Client: The target is Immunity protein 22 of a polymorphic toxin system, from Actinomycetes: MSRAGIILGMSYDLVVWVGERPDDADAADAKYDELMELLESDDGSPANPRLVAYADALLERWPADARVSPWVVEPLISDAVGDVFPFGVQFEHAEVVASYAAGLAIKHGLVCYDPQEGRLRP

The starting antibody Fv, with its heavy chain (HC) and light chain (LC) each numbered sequentially, is: VH: QITLKESGPTLVKPTQTLTLTCTFSGFSLNTDLVIVSWIRQPPGKALEWLASIVFDVVFENNPSLKSRLTVTKDTSKNQVVLTMTNMDPVDTATYYCARETTDKNQYFYIDVWGQGTLVTVSS VL: DIQMTQSPSSLSTSVGDRVTITCRASQGISNALAWYQQKPGKAPKLLIYAASTLYSGVASRFSGSGSGTDFTFTISSLQPEDVATYFCQQNLYPRYTFGQGTKLEIK

The predicted pose of the binder on its target:
Amino acid sequence: MSRAGIILGMSYDLVVWVGERPDDADAADAKYDELMELLESDDGSPANPRLVAYADALLERWPADARVSPWVVEPLISDAVGDVFPFGVQFEHAEVVASYAAGLAIKHGLVCYDPQEGRLRP
Amino acid sequence: QITLKESGPTLVKPTQTLTLTCTFSGFSLNTDLVIVSWIRQPPGKALEWLASIVFDVVFENNPSLKSRLTVTKDTSKNQVVLTMTNMDPVDTATYYCARETTDKNQYFYIDVWGQGTLVTVSS
Amino acid sequence: DIQMTQSPSSLSTSVGDRVTITCRASQGISNALAWYQQKPGKAPKLLIYAASTLYSGVASRFSGSGSGTDFTFTISSLQPEDVATYFCQQNLYPRYTFGQGTKLEIK
């Protein structure tokens, strides 16, 4: 979901990927652009197991069937393609969830990018 | 040189609260992409991960341990503190703090362990 | 949680022998497996990560293989200093778990 989705749909978007962490903000932006183009292609690649485990860990903290679920899309893993996993958090939960999701990405050896702020997280 | 060292009591009575401090040097929790973890090993048994902290986020083991564990940090002192309530003889173990990191390809591993401290829980 | 089962639980063999230890995960963990050596009274030491990647400074007689659920750790020629307990660890999931260990002794 783009920045326009945030304004209209009240969604905070994150992109998590498997691979080498970019060295600086420009490299991160370039990698993000590359991965967004990859997602637009109809590749069909199954999600990397590390991304599946990451999504499962997010769902352990916030189950999709809970009274209050912060996830925009079900199943949470739905938009993952190969080594890249974009997902959205409902805006009213974004501050807490995005911080946790970024820390969890580090714990899983993953890269987390915040397109709203144009930077890697943490 | 990166180092970690556990400090705290070595003998605790049942029901008391254990507080262990991990003092580290050679890296920063707020600027380096590293994790400080608490791991214990009961005598003759497998290692058990207890909790980790990365930046300001804490991850704890399953619910039975989670309710008893608190992990805090003090970046000005380069310390991470584990507090564990309601100690029981089954909690007797060597307690380690450890640093976790990844290589450039984001493959994950524990690269530095503290020396460990044996904590005995007995009346 | 993912159960890690090692085999054998103990092993006694001779200097120069080839040693093989196996580790089985209760569900698929891709290649997210590490092997550690722990000598009596010491903290563990990393030997292998990502199933088969030798950690920096570790002797080349140590190796690992496997993916999915079945993993193998090998010492090609046992040396006297290799007396230790060896254990595997999965780290695909944040609640990482360890095998119970294999105690290696020399006859």

Consultant: All structures and binding effects here are predicted by a model, and none is an experimental finding.

Client: What does HC Q106N do? In CDR-H3, the glutamine rests against target G109, and its backbone hydrogen-bonds to target R50.

Consultant: This mutant is predicted to bind better and becomes the incumbent, the design that is built on and compared against. The asparagine hydrogen-bonds to the backbone of target G109 and L110, while LC Y96 gains packing and a hydrogen bond with target K107. The shorter amide probably sits at a better distance from the target loop.

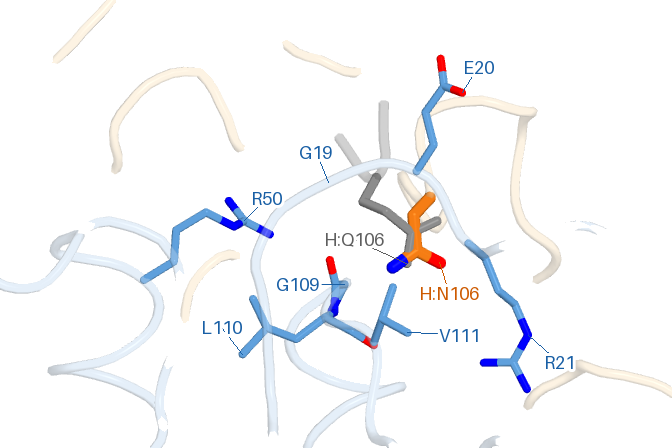
HC Q106N near target R50, G109 and L110, with the old side chain gray, the new one orange and target residues blue. Only one of the repeated predictions is pictured each time, with dashes for its possible hydrogen bonds; the text goes by what most predictions agree on, which may be fewer bonds.

Client: What about HC V54A, F55Y and V57L together in CDR-H2? HC V54 touches target G103 and I106, HC F55 meets target P122, and HC V57 meets target Y100.

Consultant: They are predicted to destabilize the complex greatly. The tyrosine keeps target P122 and the leucine adds target G103, but the alanine has no stable contact, and LC Y96 leaves target K107. Lost nonpolar cover over the helix may be responsible, though the substitutions cannot be separated.

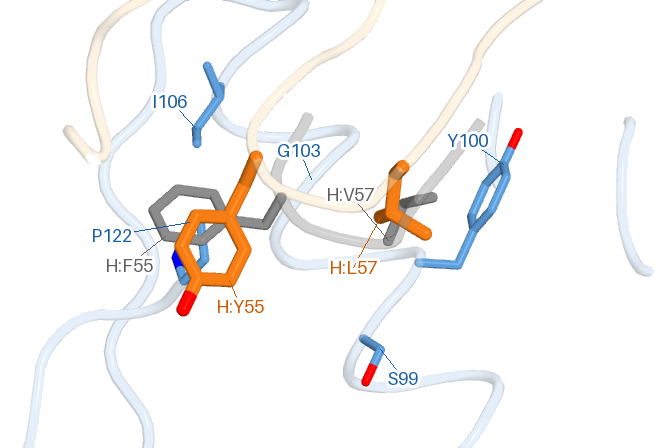
HC V57L and F55Y with target Y100, G103, I106 and P122.

Client: And HC K104N and N105Y with LC L92A? The CDR-H3 pair only grazes the target loop at G19 and E20, while the CDR-L3 leucine lies against target R50.

Consultant: Predicted binding is far worse. HC Y105 settles on target R21, which HC N104 brushes and HC L33 loses. The alanine hardly reaches target R50, and HC N106 loses its bonds to the target backbone. Loop crowding and lost leucine packing could both contribute.

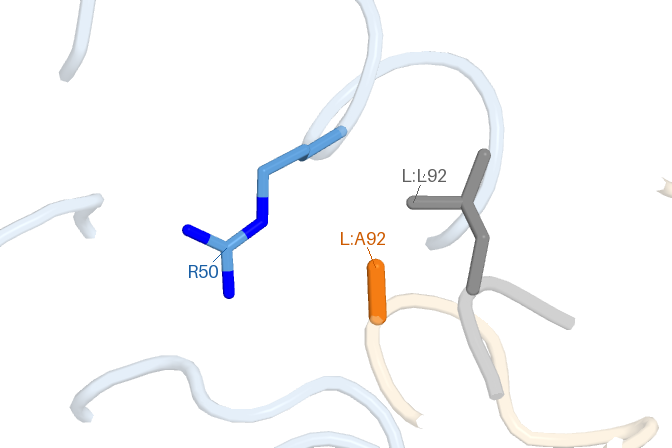
LC L92A beside target R50.

Client: HC F59 in CDR-H2 lies across target Y100, G103, L104 and K107. How does HC F59W fare?

Consultant: It is predicted to bind far worse. No reliable bound arrangement emerges, so the new contacts are unknown. Glycine leaves a shallow hollow on a helix, and the one at target G103 may fit a phenyl ring better than a larger indole.

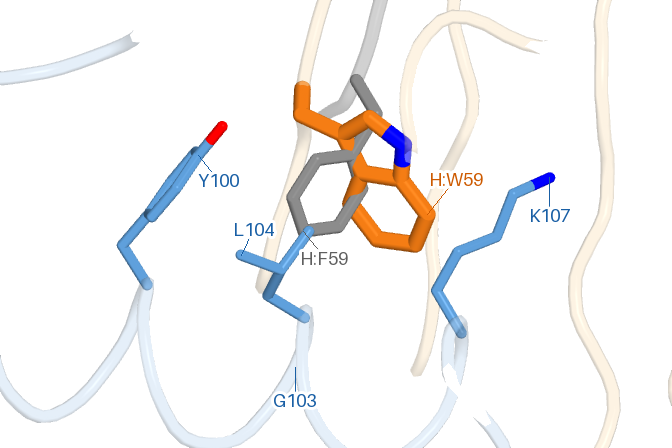
HC F59W with target Y100, G103, L104 and K107.

Client: Suppose that position takes HC F59H, alongside HC F108Y and LC Y93G? HC F108 in CDR-H3 contacts target I106 and G109, and LC Y93 in CDR-L3 contacts target A53.

Consultant: The model predicts a much less stable complex and cannot place the antibody with confidence. Two rings become more polar and another disappears, so any of these substitutions might weaken nonpolar packing.

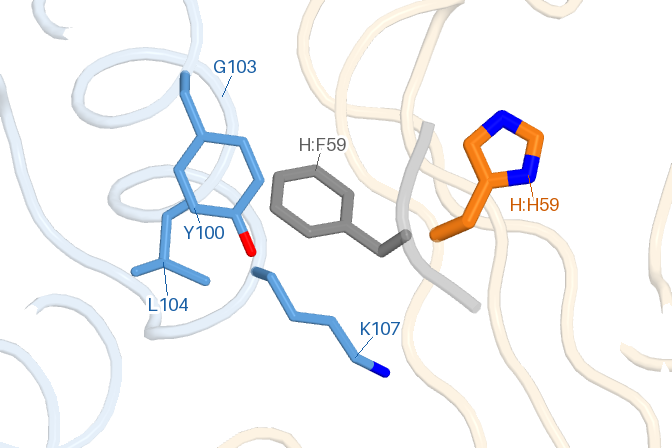
HC F59H with target Y100, G103, L104 and K107.

Client: What happens with HC V57G alone, where the valine touches target Y100?

Consultant: That mutant is expected to bind far worse, with no dependable structure to inspect. Glycine removes the side chain and frees the backbone, which could cost both the contact and the shape of CDR-H2.

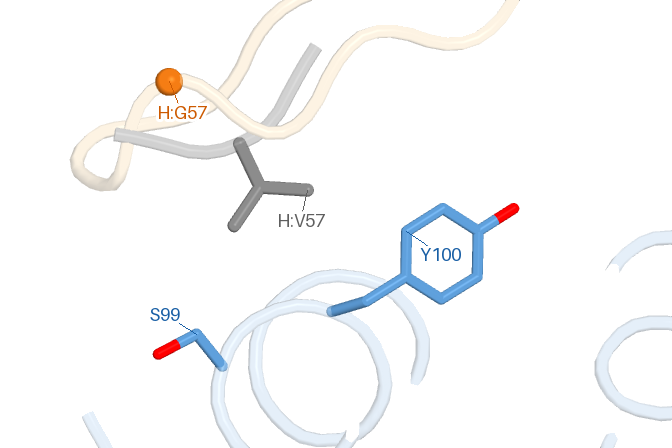
HC V57G near target S99 and Y100.

Client: HC N106 bonds to the backbone of target G109 and L110. What does HC N106D do?

Consultant: It is predicted to destabilize the complex severely, leaving the binding geometry uncertain. Aspartate matches asparagine in size, but its charged side chain cannot donate a hydrogen bond. Backbone carbonyls and nearby target E20 probably make poor neighbors for it.

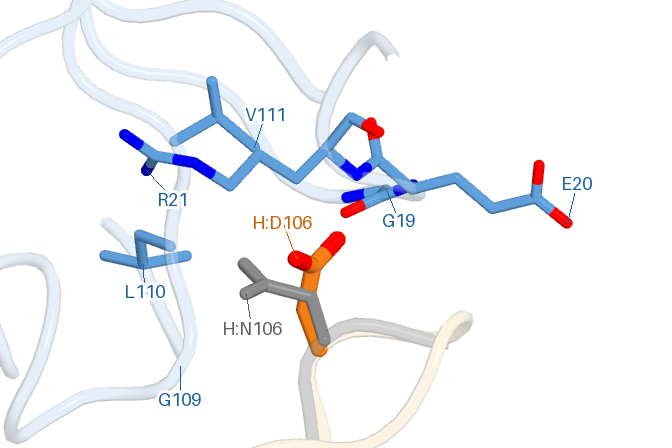
HC N106D, laid onto the earlier design's pose, near target E20, G109 and L110.

Client: And HC V58L? This CDR-H2 valine has no persistent contact with the target.

Consultant: The mutant is predicted to bind worse. Leucine makes no lasting contact either, so the contacts do not explain the result.

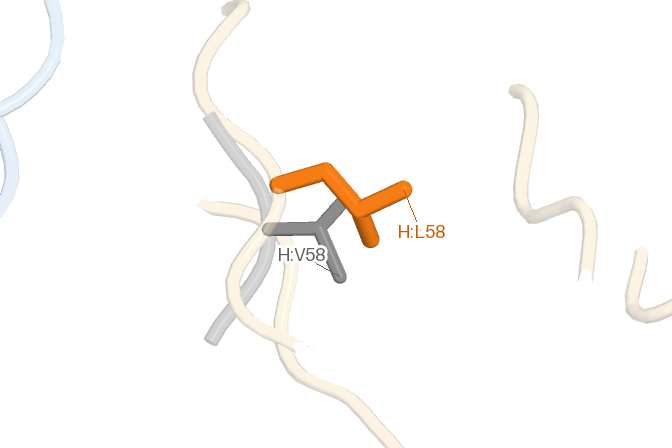
HC V58L, with no target residue close enough to be drawn.

Client: How about HC N106E, again replacing the amide that bonds to target G109 and L110?

Consultant: Binding is predicted to be worse. Glutamate bonds to target R50 through its own backbone, as the starting glutamine does. HC K104 and N105 gain packing on target E20, but LC Y96 loses target K107. A longer, acidic side chain seems unable to reproduce the asparagine's bonds.

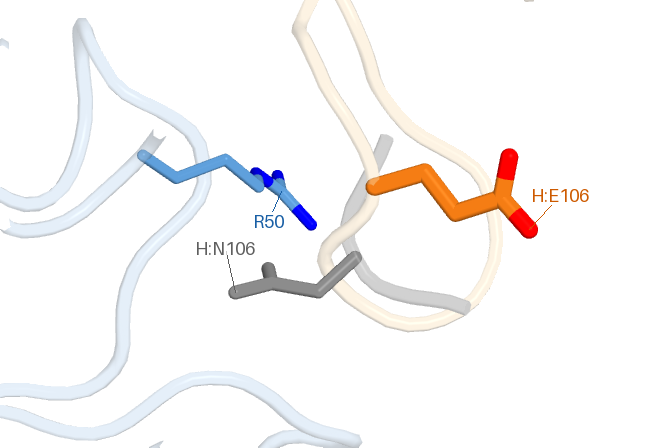
HC N106E beside target R50, with the old binder laid onto the new pose.

Client: LC Y96 in CDR-L3 leans on target K107 and hydrogen-bonds to it. What follows from LC Y96M?

Consultant: A large destabilization is predicted. Methionine only skims the lysine, HC S52 stops packing there, and HC L33 and N106 lose contacts with target R21 and G109, respectively. The lysine's charged tip probably needs a polar partner here.

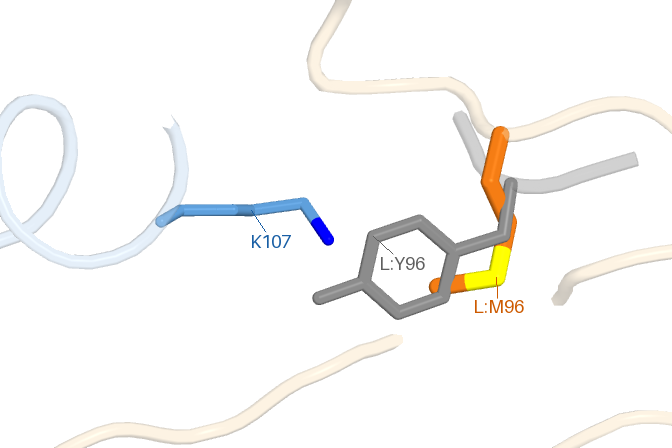
LC Y96M beside target K107.

Client: What of HC S52D, V57Q and N106S together? The CDR-H2 serine touches and hydrogen-bonds to target K107, the valine meets target Y100, and the asparagine bonds to target G109 and L110.

Consultant: They are predicted to leave binding about the same, so the incumbent stays. HC D52 forms a salt bridge with target K107, and HC Q57 spreads over target S99, Y100 and G103. However, HC S106 makes only faint contact, and LC P94 and Y96 lose their bonds to the lysine. Gains and losses may cancel.

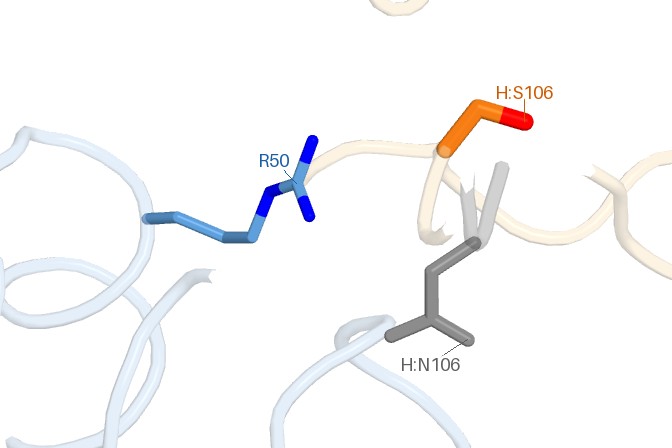
HC N106S near target R50, with the old binder laid onto the new pose.

Client: LC L92 rests against target R50. How does LC L92E compare?

Consultant: It is predicted to bind worse. A salt bridge to target R50 forms, but the one between LC R95 and target E60 disappears, as does the hold of LC Y96 on target K107. The new pair may pull CDR-L3 away from its other partners.

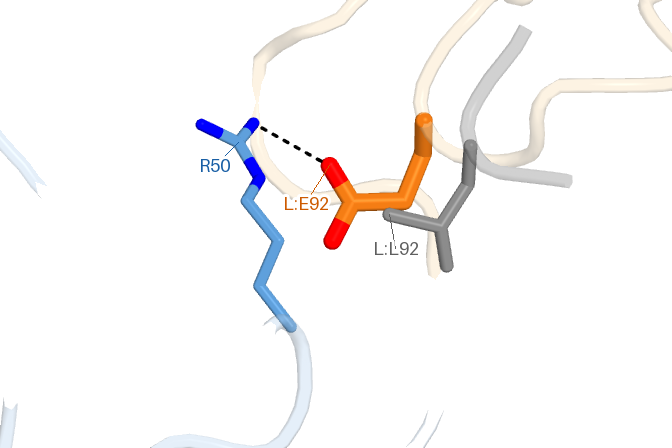
LC L92E beside target R50.

Client: And LC Y96E, replacing the tyrosine that bonds to target K107?

Consultant: Predicted stability is essentially unchanged, and the substitution is not kept. Glutamate forms a salt bridge with the lysine, HC N106 rearranges its bonds, and HC F108 loses target I106. Set beside methionine, this suggests that a polar partner matters more here than a ring.

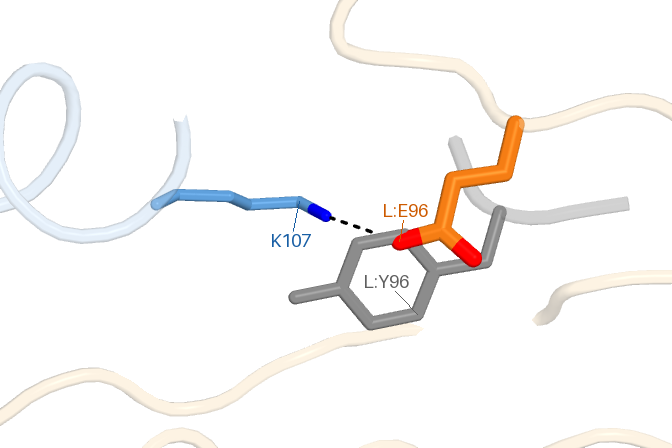
LC Y96E beside target K107.

Client: What does HC F108L do, given that the phenylalanine sits on target I106 and G109?

Consultant: This mutant is predicted to bind far better and becomes the incumbent, retaining HC Q106N. Leucine lies against target H108 and G109. HC N106 gains packing on target G109 and trades its bond to target L110 for one to the backbone of target G19, while LC Y96 loses its packing on target K107. A smaller nonpolar side chain may let CDR-H3 seat more closely at the helix end.

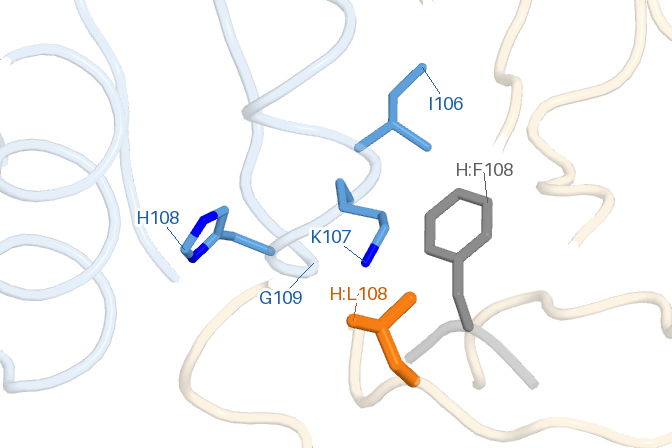
HC F108L with target I106, K107, H108 and G109.

Client: How do HC F59M, N105Q and N106S fare? The phenylalanine covers target Y100, G103, L104 and K107. HC N105 grazes target G19, E20 and R50, and HC N106 bonds to target G19, R50 and G109.

Consultant: Together they are predicted to destabilize the complex strongly. Methionine misses target G103, serine loses target G109, and glutamine remains peripheral. HC K66 also comes near the like-charged target R61. Losing the ring and the HC N106 amide plausibly matters, but neither effect is isolated.

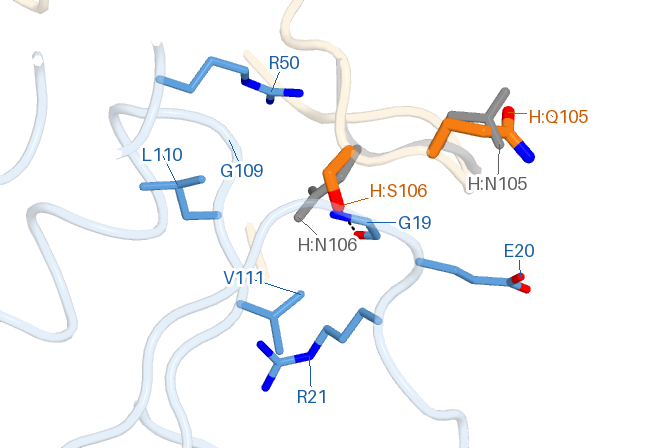
HC N106S and N105Q near target G19, E20, R50 and G109.

Client: What about HC T102P and L108I with LC P94Y? The CDR-H3 threonine brushes target G109, and the leucine meets target H108 and G109. The CDR-L3 proline touches target H108 and bonds through its backbone to target K107.

Consultant: The combination is predicted to stabilize the complex, and all three pass into the incumbent. LC Y94 lies on target A57 and L104, hydrogen-bonds to target E60, and bonds through its backbone to target H108. HC I108 keeps target G109, while HC P102 has no regular contact. HC E100 gains a salt bridge with target K107 and HC D32 reaches target P122, though HC F59 loses the lysine and HC N106 loses target G19. Tyrosine may help by spanning two helices, but the credit belongs to the set.

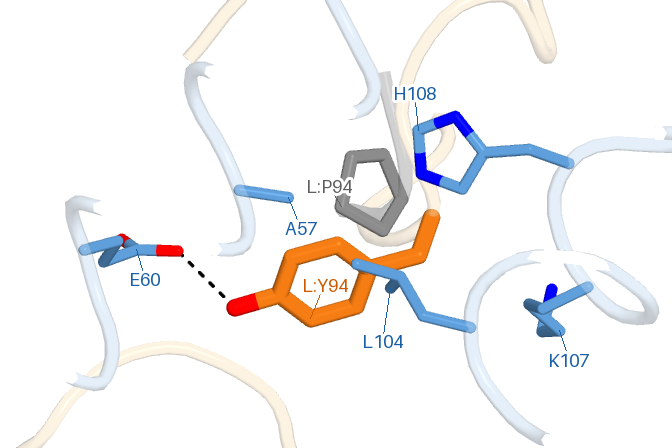
LC P94Y with target A57, E60, L104, K107 and H108.

Client: And LC Y93F, where the tyrosine contacts target A53 and D56?

Consultant: It is predicted to bind about equally well, so the incumbent stands. Phenylalanine keeps both contacts and adds target A57, while LC L92 reaches target P49. The hydroxyl appears dispensable.

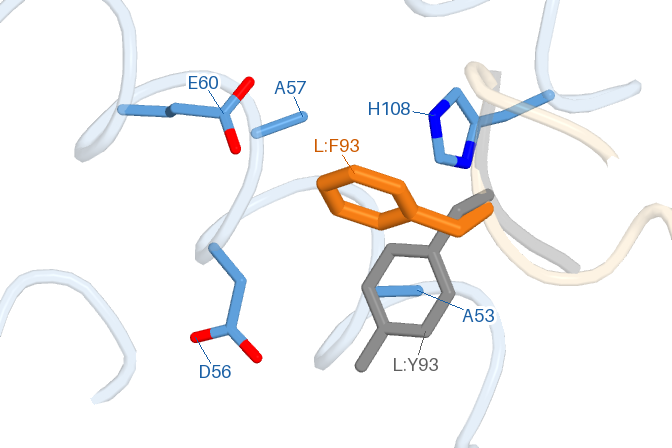
LC Y93F with target A53, D56 and A57.

Client: Which design ranks highest overall?

Consultant: The one carrying HC T102P, Q106N and F108I with LC P94Y, relative to the start. It is predicted to bind far better than the starting antibody, with a confidently modelled interface. Its sequence is: VH: QITLKESGPTLVKPTQTLTLTCTFSGFSLNTDLVIVSWIRQPPGKALEWLASIVFDVVFENNPSLKSRLTVTKDTSKNQVVLTMTNMDPVDTATYYCARETPDKNNYIYIDVWGQGTLVTVSS VL: DIQMTQSPSSLSTSVGDRVTITCRASQGISNALAWYQQKPGKAPKLLIYAASTLYSGVASRFSGSGSGTDFTFTISSLQPEDVATYFCQQNLYYRYTFGQGTKLEIK

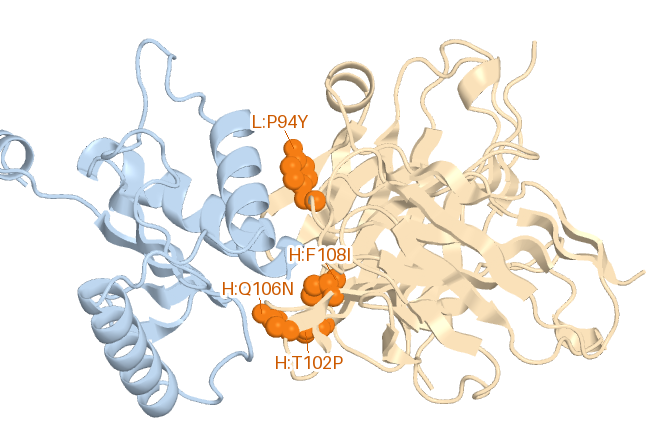
The whole final complex, with the target pale blue, the binder pale orange and side chains that differ from the start as orange spheres.

Client: What does this target want from a binder?

Consultant: The predictions favor nonpolar cover on the target helix from Y100 to K107, supplied by HC L33, I35, V54, F55, V57 and F59. Near target G109, they favor a short neutral amide at HC 106 and a branched aliphatic residue at HC 108, where leucine has the clearest evidence.

Target K107 appears to want a polar or acidic partner, such as tyrosine or glutamate at LC 96 or, in the top design, HC E100. Along the target helix from R50 to E60, the favored arrangement is leucine at LC 92, aromatic rings at LC 93 and 94, and LC R95 paired with target E60.

The predictions argue against acids at HC 106, tryptophan at HC 59, glycine at HC 57, leucine at HC 58 and methionine at LC 96. They also disfavor glutamate at LC 92, where a new salt bridge comes at the expense of existing contacts.